# A nanobody against a bacterial YlxR domain protein

Let's begin with an arginine. It sits on a helix of our target, a bacterial YlxR domain-containing protein, just where the first and third binding loops of a nanobody meet. It offers them both a positive charge and a long side chain to lean on.

Here is the target: MTPNHVPIRTCLGCGQRRPQGELMRITIKDGVPVADTHVRFQGRGAYLCPSRNCVTLLRKKRGRLAHALRSALPRDAEEGFLRRLTPVTGNEVED

And here is the starting nanobody: EVQLVESGGGLVQAGGSLRLSCVASGITFESLYQAWYRQPPGNERDWVATIWVEFAQYADSVKGRFTVSRDNAKNTLYLQMNSLEPEDTATYYCWDLEYKIWGQGTLVTVSS

This is the structural model for those sequences.
């Protein structure tokens, strides 16, 4: 039984376990990935810290998001979505 | 140190509009994961809207009336509030999801 209906989820980037409300939820809507932190859409969710580091880590794990969502996302769709979560700001995805 | 400062609150008649701003300072890179919350007098702080870079979500009570956006060059988060109702009266706070800090708040009063 989960206390106060706040499940614990694992970040696909860094692997830390956190309350769901502290993580970005990603799900599939109409065949495309969407950000859904407040669980507005039904379906399987994948979770990620709201941090450039964790998005960068997940981007290096090609196909990991599609696998977590049990979805046949094209590789370019997965990469394109994750890139929009870490727009270029002068820093590379490396250290 | 990192600080968030809200502004743009005030007194407005029902049906009116306001644009709130939240300026982040002391951040070494852009703050891209932010939210607006509000606390009506005598009540708990309620979620209003969240923005993750370009992706926005809204509470049902404000959807269609409020728009969250960012000006990345100014490192400023905005909340455009249209069709305001007395029930929107609250202190509005910005929240940074990455740095986990609150602003001090800006008061919005909507009169009938």
């Amino acid at each position: 039984m989960t206390p106060n209906h706040v499940p614990i989820r694992t970040c696909l980037g860094c692997g830390q376990r956190r309350p769901q409300g502290e993580l970005m939820r990603i799900t599939i809507k109409d065949g495309v990935p969407v950000a859904d932190t407040h669980v507005r859409f039904q379906g399987r969710g994948a979770y990620l810290c709201p941090s450039r580091n964790c998005v960068t880590l997940l981007r290096k794990k090609r196909g990991r998001l599609a696998h977590a969502l049990r979805s046949a996302l094209p590789r370019d769709a997965e990469e394109g979505f994750l890139r929009r979560l870490t727009p270029v700001t002068g820093n590379e995805v490396e250290d | 140190e990192v600080q968030l400062v809200e502004s743009g609150g005030g007194l407005v008649q029902a049906g009116g509009s306001l644009r709130l701003s939240c300026v982040a300072s002391g951040i070494t890179f852009e703050s891209l994961y932010q939210a607006w919350y509000r606390q009506p007098p005598g009540n708990e702080r309620d979620w209003v809207a969240t923005i993750w870079v370009e992706f926005a979500q809204y509470a049902d009570s404000v959807k269609g009336r409020f728009t969250v956006s960012r000006d990345n060059a100014k490192n400023t988060l905005y909340l455009q509030m249209n069709s305001l109702e007395p029930e929107d009266t609250a202190t509005y706070y910005c929240w940074d999801l990455e740095y986990k800090i609150w602003g001090q708040g800006t008061l919005v009063t909507v009169s009938s």

Every structure and outcome we discuss is computed, not measured. Residues are numbered sequentially along each chain, not by an antibody scheme.

At the start, that arginine, target Arg52, meets the binder's Phe29, Glu30 and Leu32 from CDR1 and Glu98 from CDR3. In CDR2, binder Trp52, Val53 and Phe55 cover a largely nonpolar patch that includes target Met24, Ala35, Phe81 and Leu85. Binder Gln57, Tyr58 and Asp60 follow a polar target loop from Asp36 to Arg40. This design is the current lead as we begin, and each round tests changes on whichever design holds that place.

## Round 1

In the Phe29→Pro + Trp52→Leu variant, predicted recognition of the target is far poorer than in the current lead. Binder Phe29 normally rests against target Arg52, and binder Trp52 covers target Met24 and Ala35. The variant cannot be placed reliably, so we have no new contacts to read. Proline may distort CDR1 and leucine offers less surface, but we cannot separate those effects.

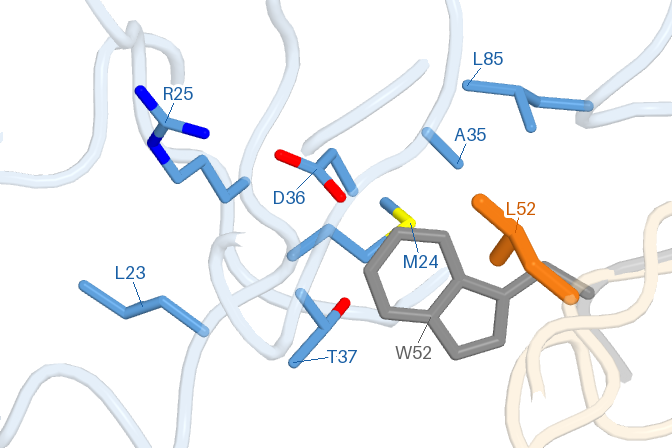
Trp52→Leu beside target Met24, Ala35 and Thr37, with the old side chain gray, the new one orange and target residues blue. The close-ups each come from a single predicted structure, whose polar contacts are dashed; the discussion ignores those that don't recur across predictions.

## Round 2

We evaluate Glu30→Tyr + Trp52→Leu, which badly hurts predicted binding. Binder Glu30 hydrogen-bonds to target Arg52 through its backbone, which tyrosine could do too, but no dependable complex emerges. Suspicion falls on the change shared with round 1: in this setting, leucine may cover target Met24 and Ala35 too thinly.

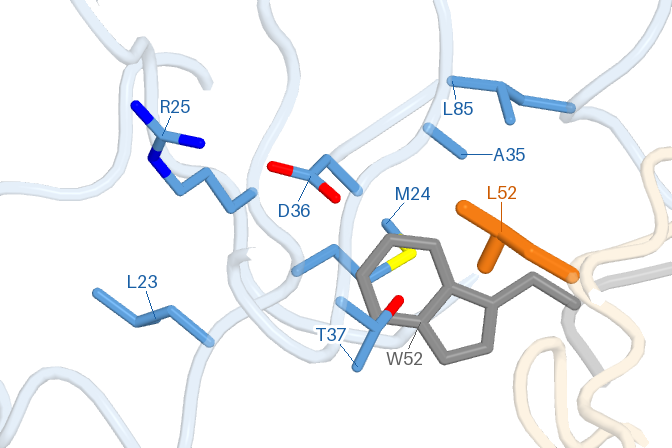
Trp52→Leu among target Met24, Ala35 and Leu85.

## Round 3

Against the target, the Trp52→Gln + Phe55→Tyr form is predicted to perform far worse than the current lead. Binder Phe55 nestles among target Ala35, Phe81, Arg84 and Leu85, beside the surface that binder Trp52 covers. Both changes bring polar groups to this greasy patch. Burying them without partners could be costly, although the variant's placement is too uncertain to check.

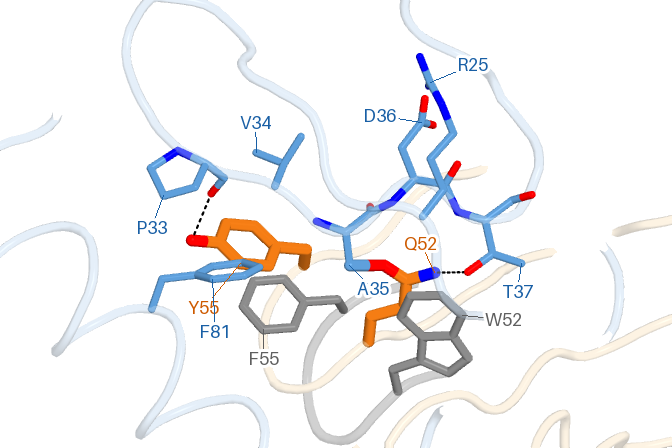
Trp52→Gln + Phe55→Tyr near target Pro33, Ala35 and Phe81.

## Round 4

Put simply, Phe55→Asn + Gln57→Asn is expected to make this binder stick much less tightly. Binder Gln57 hydrogen-bonds to target Asp36 and to the backbone of Thr37 and His38. Asparagine keeps the amide but is one carbon shorter, so it may not reach. At position 55 it gives up the aromatic ring. Either loss could explain why no convincing arrangement appears.

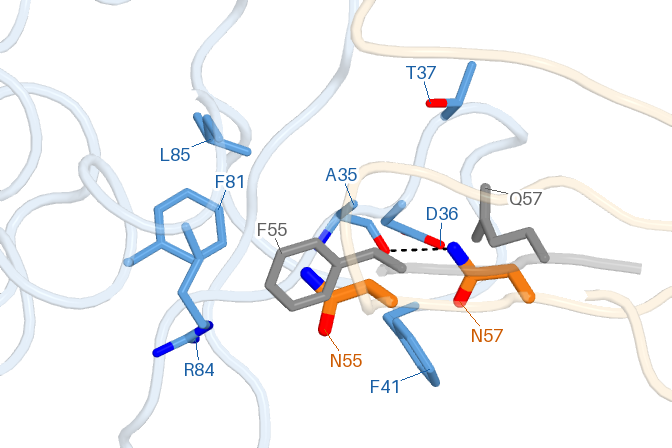
Phe55→Asn + Gln57→Asn with target Asp36, Thr37, Phe81 and Leu85.

## Round 5

It seems that Glu54→Tyr + Tyr58→Gly, placed in the current lead, is strongly unfavorable to modelled binding. Binder Glu54 forms a salt bridge with target Arg84, which neutral tyrosine cannot do. Binder Tyr58 holds target Arg40 through its backbone, and glycine might loosen that stretch. Without a trustworthy structure, both remain inferences.

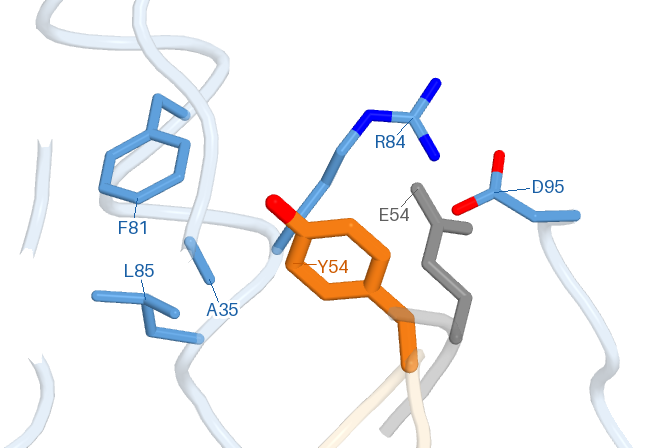
Glu54→Tyr beside target Phe81, Arg84 and Leu85.

## Round 6

In the Glu30→Tyr + Phe55→Leu variant, computed recognition is much poorer than in the current lead. The binder loses a negative charge near target Arg52 and a flat ring against target Phe81 and Leu85, and its position becomes uncertain. Leucine is still nonpolar, so if position 55 is responsible, size and shape probably matter as well.

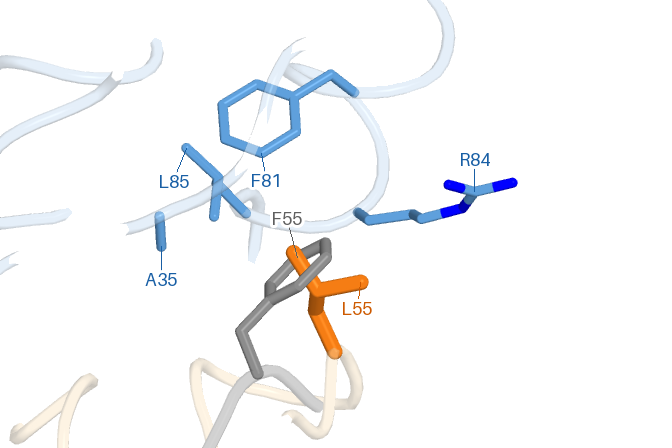
Phe55→Leu among target Ala35, Phe81, Arg84 and Leu85.

## Round 7

We evaluate Val53→Glu + Phe55→Leu, which sharply hurts predicted binding. Binder Val53 lies against target Leu85 and Pro87, neither of which offers a carboxylate a compensating charge. The binder's Phe55 ring is missing too, and no credible complex forms, so we cannot blame glutamate alone.

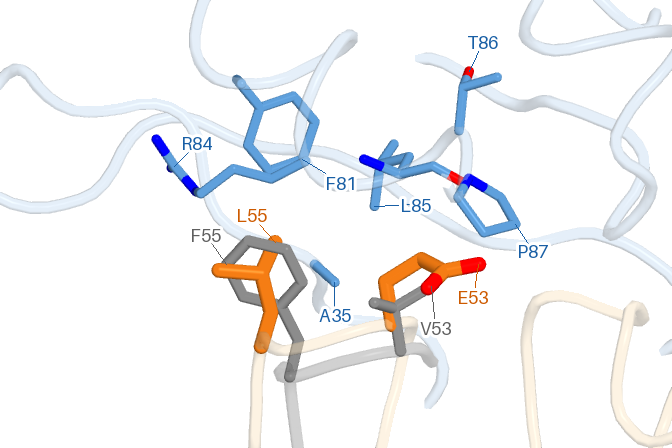
Val53→Glu + Phe55→Leu facing target Phe81, Leu85 and Pro87.

## Round 8

Against the target, the Phe29→Gln + Leu32→Trp form is predicted to perform about on a par with the current lead. Binder Gln29 leans on target Arg52 as phenylalanine does, suggesting that this contact needs no ring. Binder Trp32 keeps target Pro87 but lets go of Arg52. Meanwhile, binder Tyr33 picks up target Pro87, and binder Val53 reaches target Arg84. Gains and losses may cancel, and we keep the starting design.

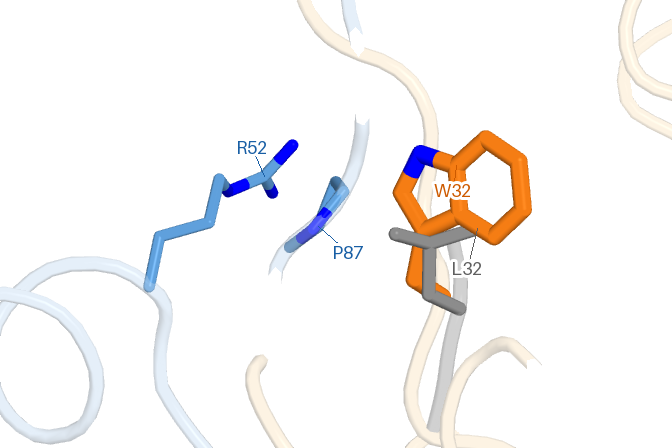
Leu32→Trp with target Arg52 and Pro87.

## Round 9

Put simply, Ser31→Met + Tyr58→Asp makes this binder stick more tightly in the prediction. Binder Asp58 keeps the backbone hydrogen bond to target Arg40 and adds a salt bridge to it. Binder position 31 only grazes target Arg52, before and after. Elsewhere, binder Glu30 gains contact with target Thr89, and binder Glu98 with target Pro50. The new charge pair is the likeliest explanation, though it is not tested alone. Both changes enter the current lead.

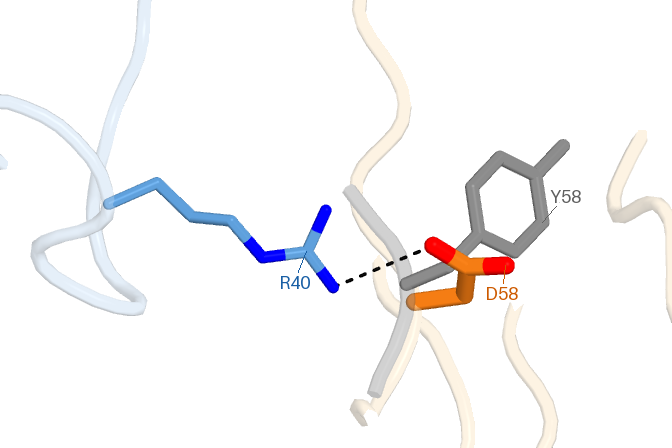
Tyr58→Asp beside target Arg40.

## Round 10

It seems that Asp58→Pro + Leu97→Lys is very unfavorable to predicted binding. Proline removes the charge facing target Arg40 and constrains the backbone that bonds to it. In CDR3, lysine puts a charge where binder Leu97 makes nonpolar contact with target Pro50. Either could unseat the binder, which finds no reliable position.

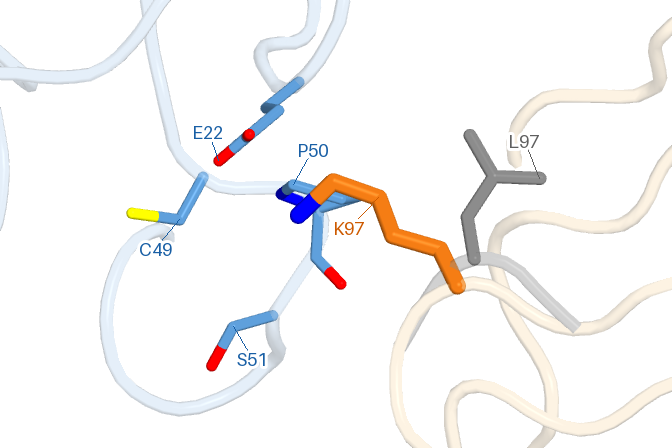
Leu97→Lys, laid onto the earlier design's pose, near target Glu22, Pro50 and Ser51.

## Round 11

In the Glu30→Asp + Trp52→Leu variant, predicted recognition is far poorer than in the current lead. Binder Glu30 now touches target Thr89 as well as Arg52, while binder Trp52 spans target Met24, Ala35 and Thr37. The variant's contacts are unresolved. Since aspartate preserves the charge, losing tryptophan in this setting again looks the likelier cause.

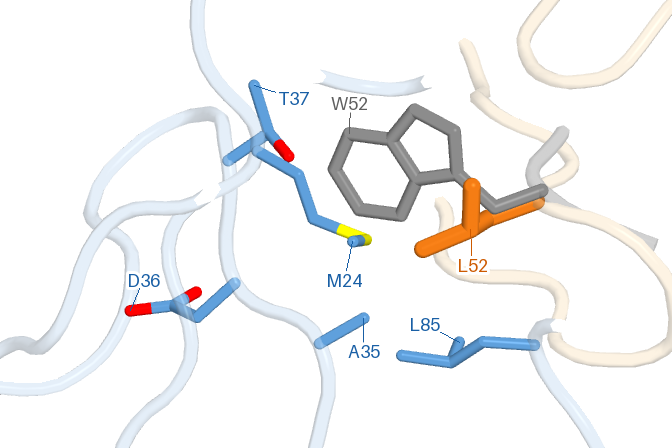
Trp52→Leu against target Met24, Ala35 and Thr37.

## Round 12

We evaluate Phe55→Tyr + Glu98→Leu, which greatly hurts computed binding. Binder Glu98 holds target Arg52 by a salt bridge and a hydrogen bond to its backbone, and a leucine side chain can supply neither. Tyrosine again brings a hydroxyl toward target Phe81 and Leu85. Both are plausible penalties, with no dependable structure to decide between them.

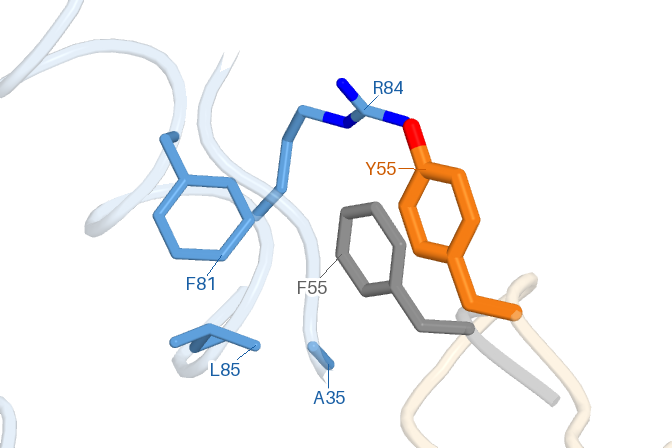
Phe55→Tyr, superimposed on the earlier design's pose, among target Ala35, Phe81, Arg84 and Leu85.

## Round 13

Against the target, the Leu32→Tyr + Trp52→His form is expected to perform much worse than the current lead. Binder Leu32 touches target Arg52 and Pro87, and round 8 suggests that its position can accept a large ring. That points tentatively to histidine, smaller and more polar than tryptophan, as a poor cover for target Met24 and Ala35. The new geometry is too uncertain to confirm this.

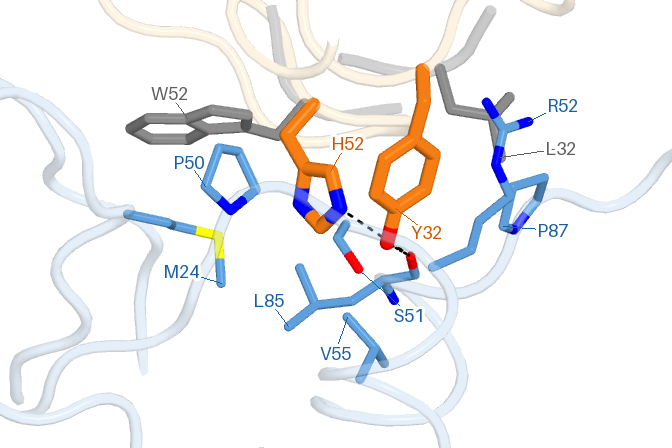
Leu32→Tyr + Trp52→His with target Met24, Arg52, Leu85 and Pro87.

## Round 14

Put simply, Glu30→Asp + Val53→Gly is predicted to make this binder stick more tightly. Binder Asp30 keeps the backbone bond to target Arg52 but loses Thr89. Binder Gly53 only brushes target Leu85 and Pro87, where valine makes full contact, and binder Asp58 loses its salt bridge to target Arg40.

Now consider the neighbors. Binder Glu54 gains a backbone-to-backbone hydrogen bond with target Arg84, binder Trp52 hydrogen-bonds to target Thr37, and binder Leu32 reaches target Thr86. Glycine may let CDR2 settle more closely, though aspartate could contribute too. We carry both changes forward.

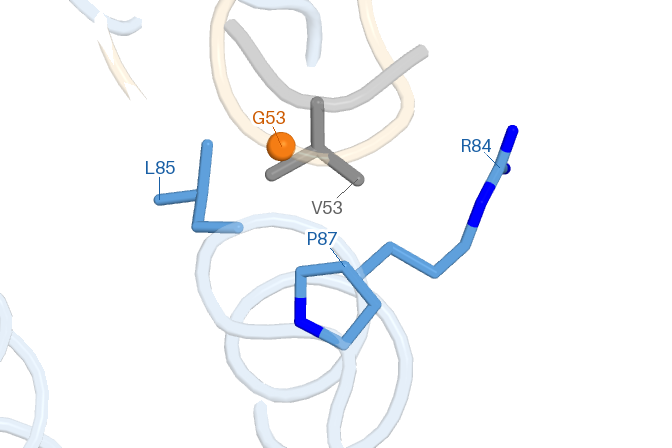
Val53→Gly beside target Arg84, Leu85 and Pro87.

## Round 15

It seems that Met31→Gln + Glu98→Ser, placed in the current lead, is highly unfavorable to modelled binding. Binder position 31 stays at the fringe. Binder Ser98 hydrogen-bonds to the backbone of target Pro50, but gives up glutamate's packing and its salt bridge to target Arg52. Binder Tyr33 also leaves target Pro50 and Ser51 for Thr37, and binder Leu32 trades target Pro87 for Ser51. The glutamate may therefore help hold this whole edge in place.

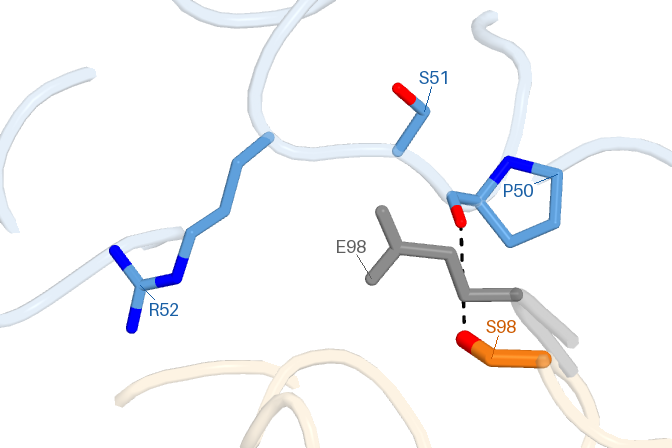
Glu98→Ser with target Pro50, Ser51 and Arg52.

## Round 16

In the Glu54→Arg + Glu98→Leu variant, computed recognition is far poorer than in the current lead. The salt bridges to target Arg84 and Arg52 disappear, although binder Arg54 keeps its backbone bond and binder Leu98 still touches target Pro50. The nanobody shifts, its Tyr33 abandoning target Pro50, Ser51 and Leu85 for Thr37 and His38. A reasonable reading is that these target arginines prefer acidic partners.

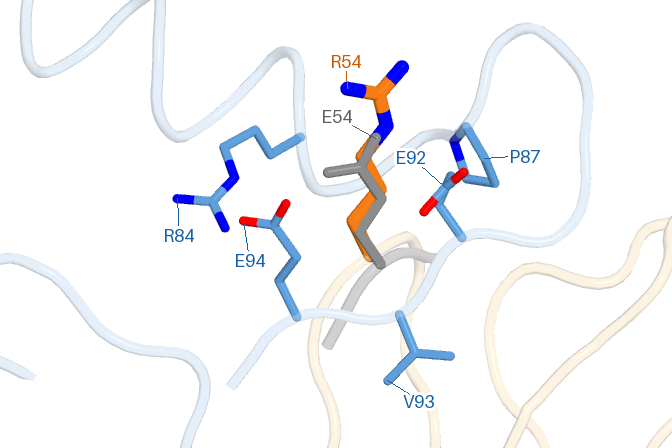
Glu54→Arg near target Arg84 and Pro87.

## Round 17

We evaluate Gln57→Thr + Ala59→Tyr, which severely hurts predicted binding. Short, branched threonine probably cannot reproduce the hydrogen bonds from binder Gln57 to target Asp36, Thr37 and His38. Binder Ala59 scarcely reaches target Arg40, and tyrosine might crowd that spot. No reliable placement is available to test either idea.

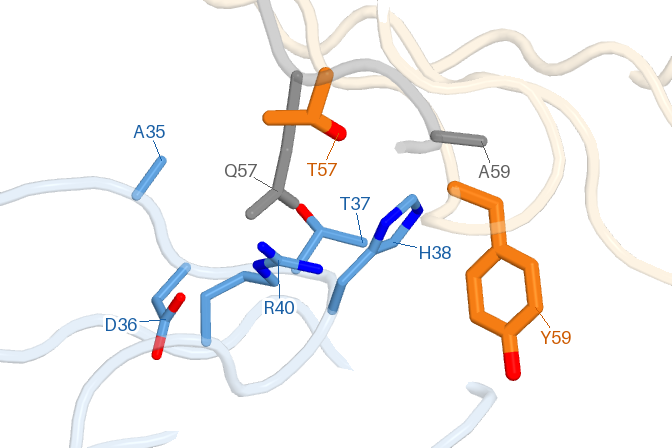
Gln57→Thr + Ala59→Tyr along target Asp36, Thr37, His38 and Arg40.

## Round 18

Against the target, the Asp30→Tyr + Trp52→Leu form is predicted to perform better than the current lead. Binder Tyr30 keeps the backbone bond to target Arg52. Binder Leu52 retains target Met24 but loses Ala35 and Thr37, so the contacts do not explain the gain. We keep both changes.

Notice that the same tyrosine and leucine fare very badly in round 2. The only differences are binder Met31, Gly53 and Asp58. Since leucine also does poorly in round 11, with Met31 and Asp58 present, the adjacent glycine may be what lets the loop accommodate it.

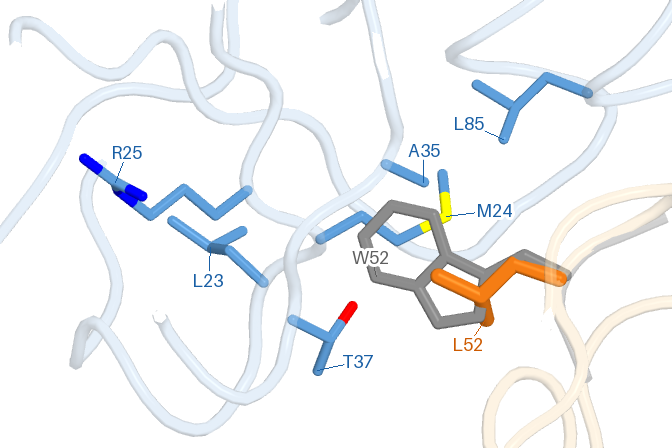
Trp52→Leu near target Met24, Ala35, Thr37 and Leu85.

## What this target wants

The best design overall comes from round 18 and is predicted to bind far better than the start. It carries Glu30→Tyr + Ser31→Met + Trp52→Leu + Val53→Gly + Tyr58→Asp.

Here is its sequence: EVQLVESGGGLVQAGGSLRLSCVASGITFYMLYQAWYRQPPGNERDWVATILGEFAQDADSVKGRFTVSRDNAKNTLYLQMNSLEPEDTATYYCWDLEYKIWGQGTLVTVSS

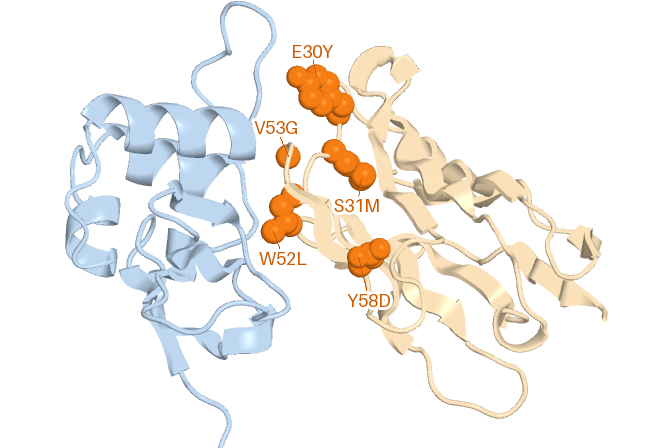
The final complex, with the target pale blue, the binder pale orange and side chains that differ from the start as orange spheres.

Our changes come in pairs, so advice on single positions is an inference. The predictions favor phenylalanine at binder position 55, against target Ala35, Phe81, Arg84 and Leu85, and a long amide, binder Gln57, along target Asp36 to His38. Around these they favor acids near the target's arginines: binder Glu54 by Arg84, Asp58 by Arg40 and Glu98 by Arg52. In the final model, that last pairing is a hydrogen bond to the target backbone instead of a salt bridge. Binder Tyr33 and Leu97 provide nonpolar cover for target Pro50.

Binder positions 29 to 32 look more permissive, with position 30 bonding through its backbone. Positions 52 and 53 are best chosen together: tryptophan is favored beside valine, while leucine succeeds only in a design with glycine next door. The predictions discourage replacing Phe55, shortening Gln57, removing those acids, putting proline at contact positions, or bringing polar side chains onto the target's nonpolar patch.